Substitutions in a minibinder against a Streptococcus bacteriocin immunity protein

The target was a bacteriocin immunity protein from Streptococcus, possibly a single domain of it.

Target sequence: MMLSLNNRDNMLEQIYDLILDSDISDAEREIFLEAKKQLENNSDYLYVVSNLKTSLSPLALQFKLSKKTLHFYGELQKQFPVKDKLWRPGGIFF

Starting binder sequence: DEEEEEDEDEDDEEDEAELFYLRIQIALNDLYERYENIDSPEQFKKLLSMAIKLLSAIRRYAKNSDDEDLFTELIYELNEFIEKIIKKAQ

This is the structural model for those sequences.
């Protein structure tokens, strides 16, 4: 059962668990430490999510994500899909 | 009290094929998201290279395993996506 990532406290809990995981790489840990910092400084939540997705993307495409990070990134994709972008050709954002 | 023997269940271990399938789904979704955010043919050419590498990885794994049917829909979906990328990269 995956926690909802639309809740800031749930996100922080997931990030703490990821930072402490023995199998993640230093690159992954740095990404999560930055996200933790942003959340603690009350950065805009969707900005934090966007930064997580942008930072994890190259690792996902190179098959370098640890198992736990892989599941977390999949949840980010499911709960924050790009289709929430409201811009269309010739129109305005919805 | 309970004589429940070890069942040899591997409840903590994901099947290798399931883990690989998940990696492919996530990579494919990543490429879909990149597609929505790209505006130039040059960027689409780079996306095409990534998609072709992903297709090659899926085909290689499927040939080396008894799980060919598991990946048939992903391969079909990725081929359709590659066609869309090619049109944008021209």
């Amino acid at each position: 059962m995956m926690l909802s990532l639309n809740n800031r406290d749930n996100m922080l809990e997931q990030i703490y668990d990821l930072i402490l995981d023995s199998d993640i790489s230093d690159a992954e840990r740095e990404i999560f430490l930055e996200a933790k910092k942003q959340l603690e400084n009350n950065s805009d939540y969707l900005y934090v999510v966007s930064n997580l997705k942008t930072s994890l993307s190259p690792l996902a495409l190179q098959f370098k994500l640890s198992k736990k990070t892989l599941h977390f990134y999949g949840e980010l994709q499911k709960q924050f899909p790009v289709k929430d972008k409201l811009w269309r050709p010739g129109g305005i954002f919805f | 009290d309970e004589e429940e023997e070890e069942d040899e269940d591997e409840d903590d271990e994901e099947d290798e094929a399931e883990l690989f399938y998940l990696r492919i789904q996530i990579a494919l979704n990543d490429l879909y998201e990149r597609y929505e955010n790209i505006d130039s043919p040059e960027q689409f050419k780079k996306l095409l290279s990534m998609a072709i590498k992903l297709l090659s990885a899926i085909r290689r794994y499927a040939k080396n395993s008894d799980d060919e049917d598991l990946f048939t829909e992903l391969i079909y979906e990725l081929n359709e996506f590659i066609e869309k990328i090619i049109k944008k990269a021209q």

Every structure and binding change described here was computed, not measured.

Trial 1 made I24L and I26R in the binder's first helix. I24 had packed against target F63, while I26 had rested on target L70, Y73 and G74 and hydrogen bonded through its backbone to target Q77. With these substitutions, the predicted complex seemed far more loosely bound, and the model could not place the binder reliably. A long, charged arginine probably suited that largely nonpolar patch poorly, although I24L may have contributed.

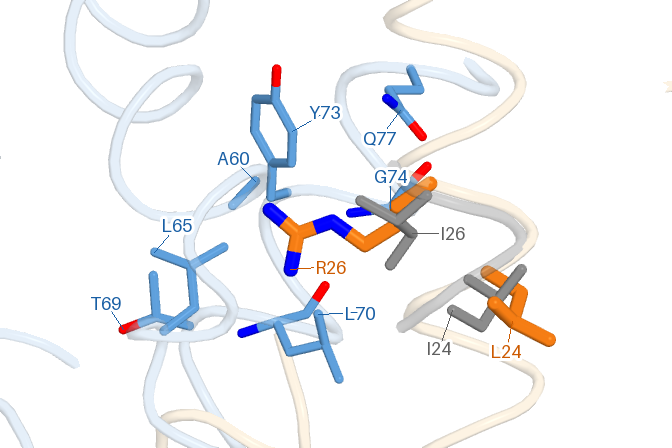
I26R and I24L, overlaid on the parent's pose near target L70, Y73 and Q77, with old side chains gray, new ones orange and target residues blue. Here and below, any dashes link polar atoms that lie close in one sampled model; the text goes by what most predictions agree on, which may be fewer bonds.

Trial 2 combined L19E with I26T. Both original side chains had touched target L70, and I26 also reached target Y73 and G74. Predicted affinity fell sharply, again without a dependable binding arrangement. Each substitution put a polar group where hydrocarbon had covered the target, so either could have been responsible.

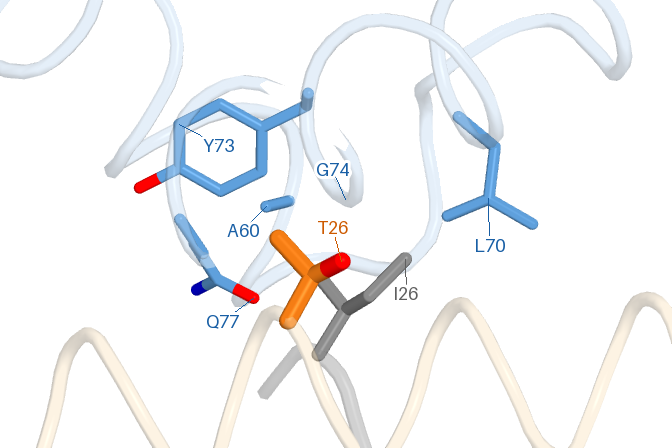
I26T, overlaid on the parent's pose beside target L70, Y73 and G74.

Trial 3 tested I26V, on the same patch, with L28M, at a position that had no lasting target contact. Set against the parent sequence, the variant was a stronger predicted binder, and it became the new parent sequence. V26 kept target L70, Y73 and the backbone bond to Q77 but no longer touched G74. M28 stayed clear of the target, and binder R34 stopped packing on target L61. Valine preserved the branched, nonpolar character of isoleucine, but the contacts did not explain the gain.

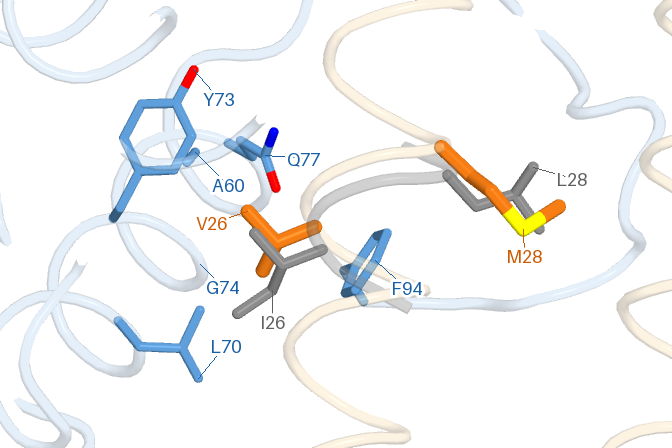
I26V and L28M, with target L70, Y73, G74, Q77 and F94.

Trial 4 introduced E14D, A57V and E77F. In the parent sequence, E14 formed a salt bridge with target K67 and a hydrogen bond with target H71, A57 touched target F63, and E77 had no stable partner. Together the substitutions made the predicted interaction weaker. The binder shifted and D14 lost its contacts, while V57 stayed on target F63 and F77 met target F94. The shorter aspartate may have lacked reach, though the cost could have come from either other position.

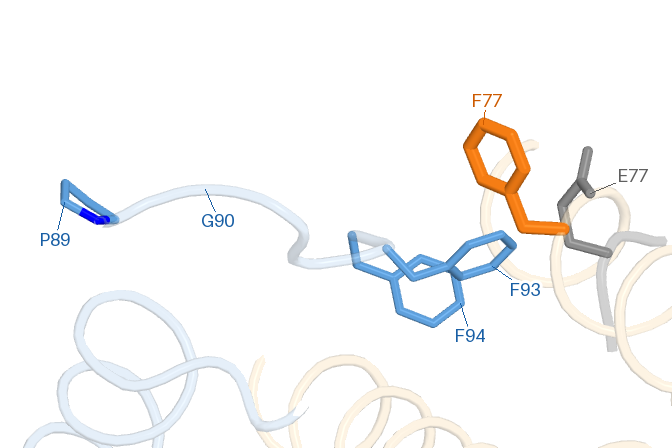
Binder E77F, near target P89, G90, F93 and F94.

Trial 5 made E13S, Y21V and L54A. E13 had grazed target K67, Y21 had no consistent contact, and L54, in the second helix, had packed on target F63. The modelled complex seemed much more loosely bound. The binder moved, S13 and V21 were out of contact, and A54 only brushed target F63, although binder R34 regained target L61. Uncovering the phenylalanine ring was the likeliest cause, since alanine offers much less packing surface than leucine.

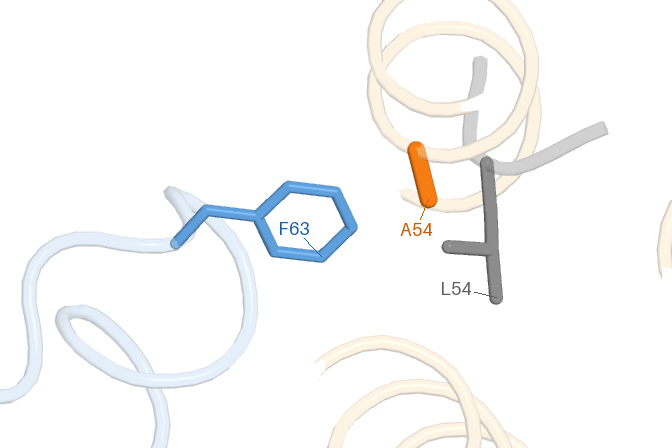
L54A, opposite target F63.

Trial 6 paired D30N with L54F. D30 had hydrogen bonded to target S57 and Y73 and packed on S57 and L61, while L54 lay against target F63. Expected affinity dropped steeply. N30 kept both hydrogen bonds but left target L61. F54 still met target F63, but binder A57 lost it, and in the shifted complex binder M28 and N29 reached target L86 and W87. The larger ring may have disturbed the fit around F63, though its effect could not be separated from that of D30N.

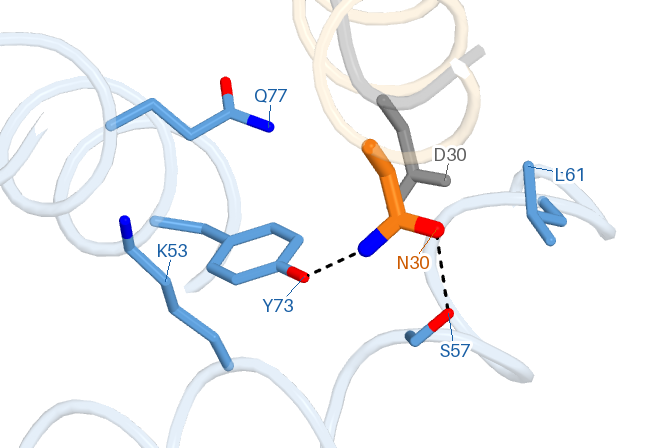
D30N, among target K53, S57, L61, Y73 and Q77.

Trial 7 combined R23E, L54A and A57G. All three original residues had packed on target F63, and R23 also touched target L70 and hydrogen bonded to the backbone of target L65. This variant was predicted to be a far weaker binder than the parent sequence. E23 kept the packing but lost the hydrogen bond, as expected of a carboxylate, which cannot donate one. A54 and G57 lost the target, while binder R34 recovered target L61. Thinner cover over F63 probably hurt, and glycine may also have loosened the helix.

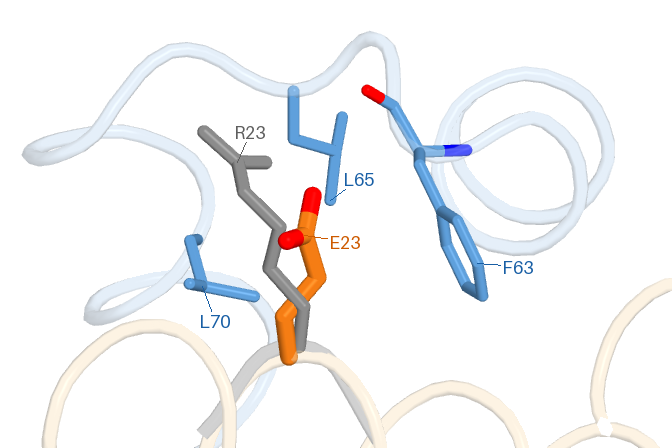
R23E, beside target F63, L65 and L70.

Trial 8 introduced L19I, N37M and A57R. L19 had packed on target L70, N37 had only skimmed target V82, and A57 had touched target F63. Relative to the parent sequence, the modelled interaction was stronger, and all three substitutions were carried forward. The binder settled differently, with I19 against target K67, M37 on target V82 and R57 on target F63. Methionine plausibly made a better partner for valine than a short polar amide, and arginine's hydrocarbon stem could lie along the ring. No substitution could be credited alone.

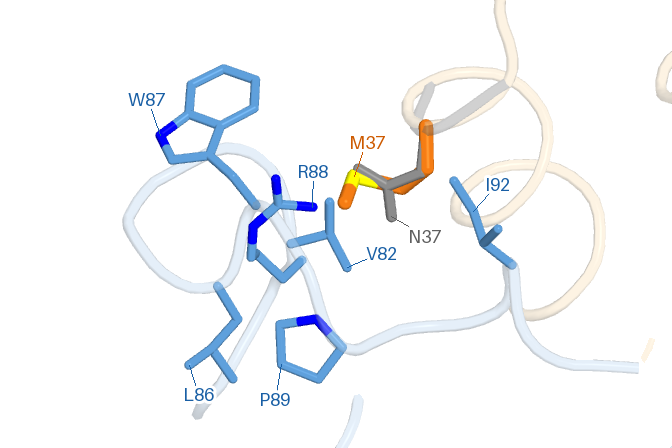
N37M, with the old binder overlaid on the new pose, near target V82, L86 and W87.

Trial 9 tested L22Y, D30T and R59Q. L22 had packed on target L70 and H71, D30 had bonded to target S57 and Y73 and touched L61, and R59 had no regular contact. The predicted complex seemed about as tightly bound, so the parent sequence stayed. Y22 kept the same partners and Q59 gained none. T30 packed on target S57 and L61 and hydrogen bonded to Y73 and Q77, suggesting that a small polar group could serve here without a negative charge.

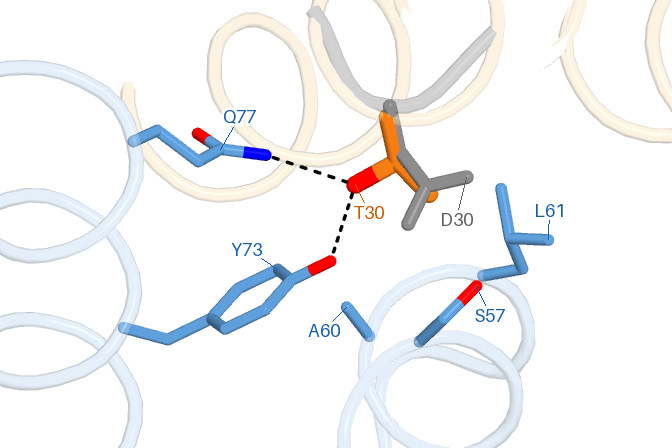
D30T, with target S57, L61, Y73 and Q77.

Trial 10 made I19Y and E33D. I19 had rested on target K67, and E33 had formed a salt bridge with target K53 while packing on V82. Predicted affinity went down. Y19 touched target S66, K67 and L70 and bonded to the backbone of L65 and K67, but the binder shifted and its R23 lost the bond to L65. D33 kept target V82 without the salt bridge. Aspartate was probably too short, and tyrosine may have gained its contacts at the expense of R23.

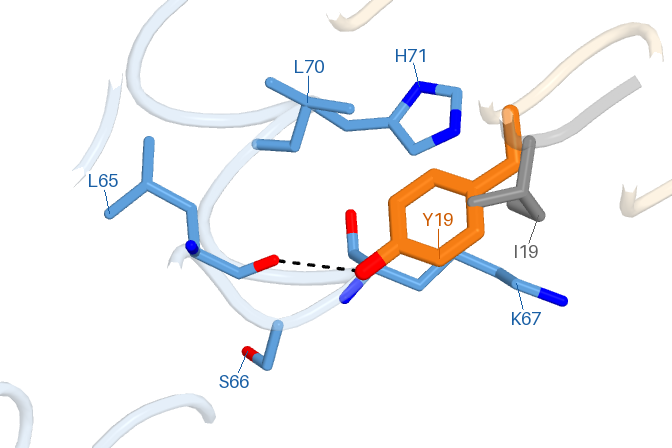
I19Y, beside target L65, S66, K67 and L70.

Trial 11 introduced Y35H, S56R and K88R, one in each helix, at positions with no persistent target contact. The variant was a weaker predicted binder than the parent sequence. None of the new residues engaged the target either, so the contacts left the decline unexplained. An effect on the binder's own fold was possible.

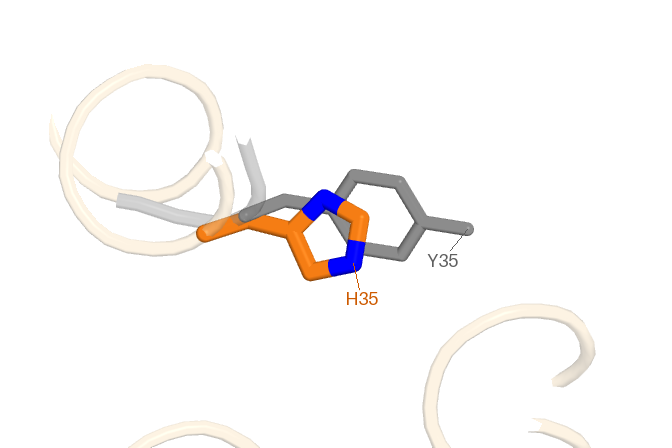
Y35H, with no target residue close enough to be drawn.

Trial 12 combined L31F, M50F and R57V. L31 had packed on target L61, M50 had lightly touched it, and R57 had lain on target F63. These substitutions made the computed interaction much weaker. F31 now only grazed target L61, which binder F50 and R34 packed on instead, and V57 remained on target F63. Two rigid rings may have crowded the space around L61. Valine at binder position 57, which favors helices less than alanine or arginine, had also appeared in the weaker variant of trial 4.

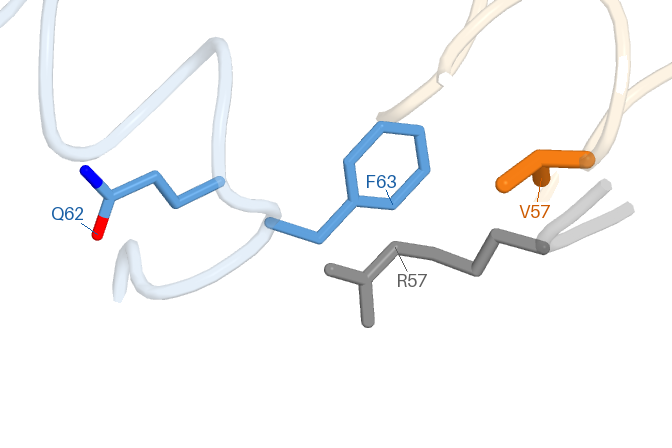
R57V, next to target Q62 and F63.

Trial 13 paired L22Y, at the contact with target L70 and H71, with D39R, in a loop that did not engage the target. The modelled complex seemed about as tightly bound as before. Y22 again kept both partners and R39 found none. As in trial 9, there appeared to be room for a ring at position 22 but little reward for it.

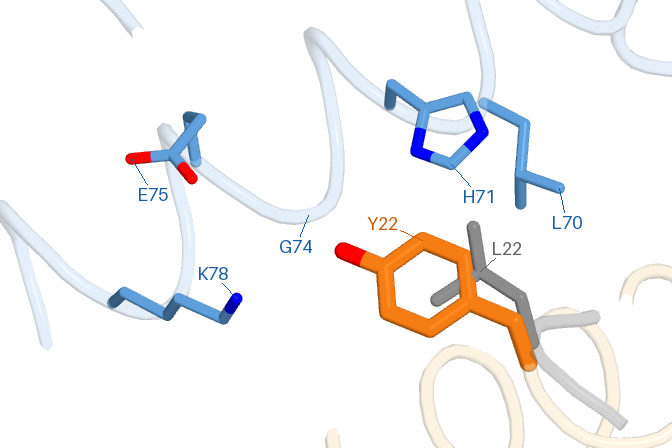
L22Y, near target L70, H71 and G74.

Trial 14 made E36A, D39R and S65N, none of whose original residues held a target contact in the parent sequence. Expected affinity was essentially unchanged. A36 brushed target V82 and D84, binder N29 picked up target Q77, and R39 and N65 remained free. These additions were probably too marginal to matter.

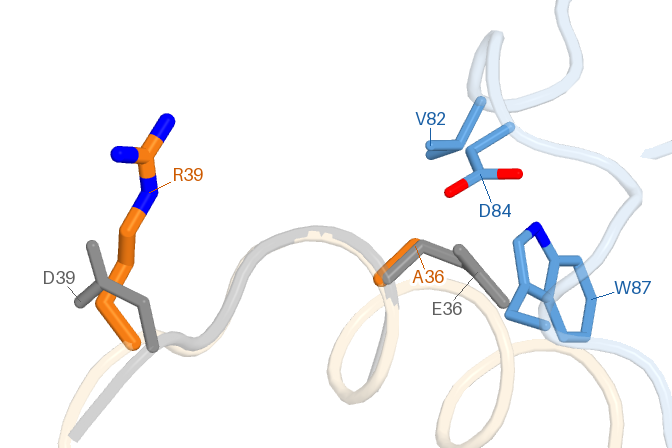
E36A and D39R, with the old binder overlaid on the new pose, near target V82, D84 and W87.

Trial 15 tested E14R and L22F. E14 no longer contacted the target in this parent sequence, and L22 packed on target L70 and H71. The variant was predicted to be a roughly equivalent binder. R14 made no contact, F22 kept leucine's partners, and binder E33 gained a hydrogen bond to the backbone of target V82. The charge reversal was probably tolerated because position 14 was disengaged.

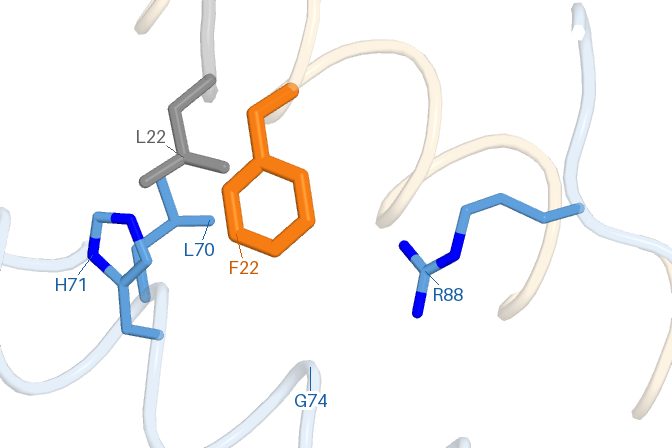
L22F, with target L70, H71, G74 and R88.

Trial 16 combined V26I with K46M. V26 had packed on target L70 and Y73 and bonded through its backbone to Q77, while K46 had no target partner. The predicted interaction was neither clearly stronger nor weaker. The binder shifted, I26 added target G74 to those contacts, and M46 stayed free. Either branched residue seemed to fit, which cautioned against crediting valine alone for trial 3.

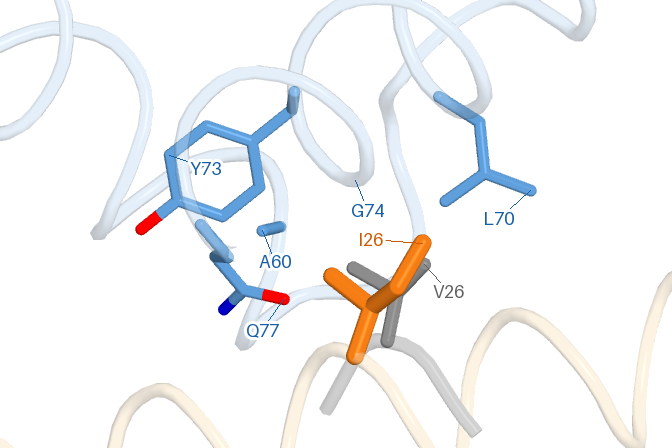
V26I, against target L70, Y73, G74 and Q77.

Trial 17 introduced I19E, A27K and R34K. I19 had packed on target K67, A27 had lightly touched target A60, L61 and F63, and R34 had hydrogen bonded to target S57. The predicted complex seemed far more loosely bound, and no trustworthy placement emerged. Lysine at position 27 probably forced bulk and charge into a tight nonpolar space. Glutamate at position 19, also present in trial 2, was another suspect, and R34K could not be excluded.

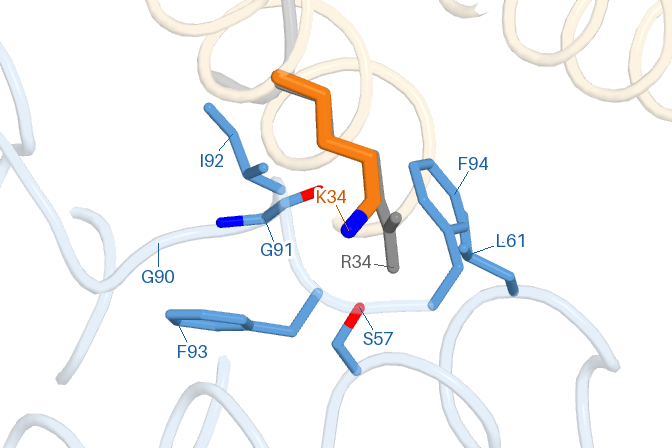
R34K, overlaid on the parent's pose near target S57, L61 and F94.

Trial 18 made E33A and L54G. E33 had paired with target K53 and packed on V82, and L54 had packed on target F63. Computed affinity fell heavily. A33 lost the salt bridge and only skimmed target V82 and F94, G54 lost contact, and binder M37 left V82. The shifted binder gained contacts from V26 and N29 to target Q77 and from D30 to target Y73, which apparently could not make up for trimming both anchors.

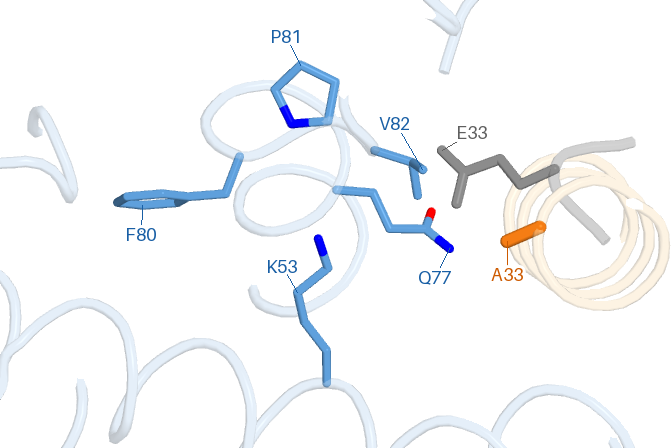
E33A, near target K53, Q77, F80, P81 and V82.

The best design was the parent sequence from trial 8, carrying L19I, I26V, L28M, N37M and A57R. It had a confidently modelled interface and was predicted to bind far better than the start.

Final binder sequence: DEEEEEDEDEDDEEDEAEIFYLRIQVAMNDLYERYEMIDSPEQFKKLLSMAIKLLSRIRRYAKNSDDEDLFTELIYELNEFIEKIIKKAQ

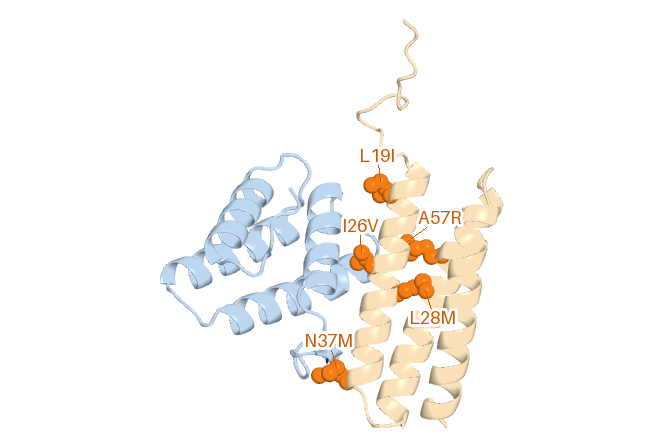
The whole final complex, with the target pale blue, the binder pale orange and side chains that differ from the start as orange spheres.

The predictions favor a binder that lays its first helix across the target and, with the second, surrounds target F63 using F20, R23, I24, L54 and R57. Leucine looks especially valuable at binder position 54, since every variant with glycine, alanine or phenylalanine there fared far worse, though always alongside other substitutions. Target L70 and Y73 appear to want valine or isoleucine at position 26, while position 22 accepts leucine or an aromatic ring. Leucine or isoleucine suits position 19, a small residue position 27, leucine position 31 against target L61, and methionine position 37 against target V82.

Among polar contacts, the predictions favor keeping binder R23 for the backbone of target L65, R34 for target S57, aspartate or threonine at position 30 for target Y73, and a full-length glutamate at position 33 for target K53. They argue against glutamate at 19, arginine or threonine at 26, lysine at 27, paired rings at 31 and 50, and valine or glycine at 57. Since every trial changed several residues, these preferences remain inferences, but new contacts at the margins never made up for losing the central packing in these models.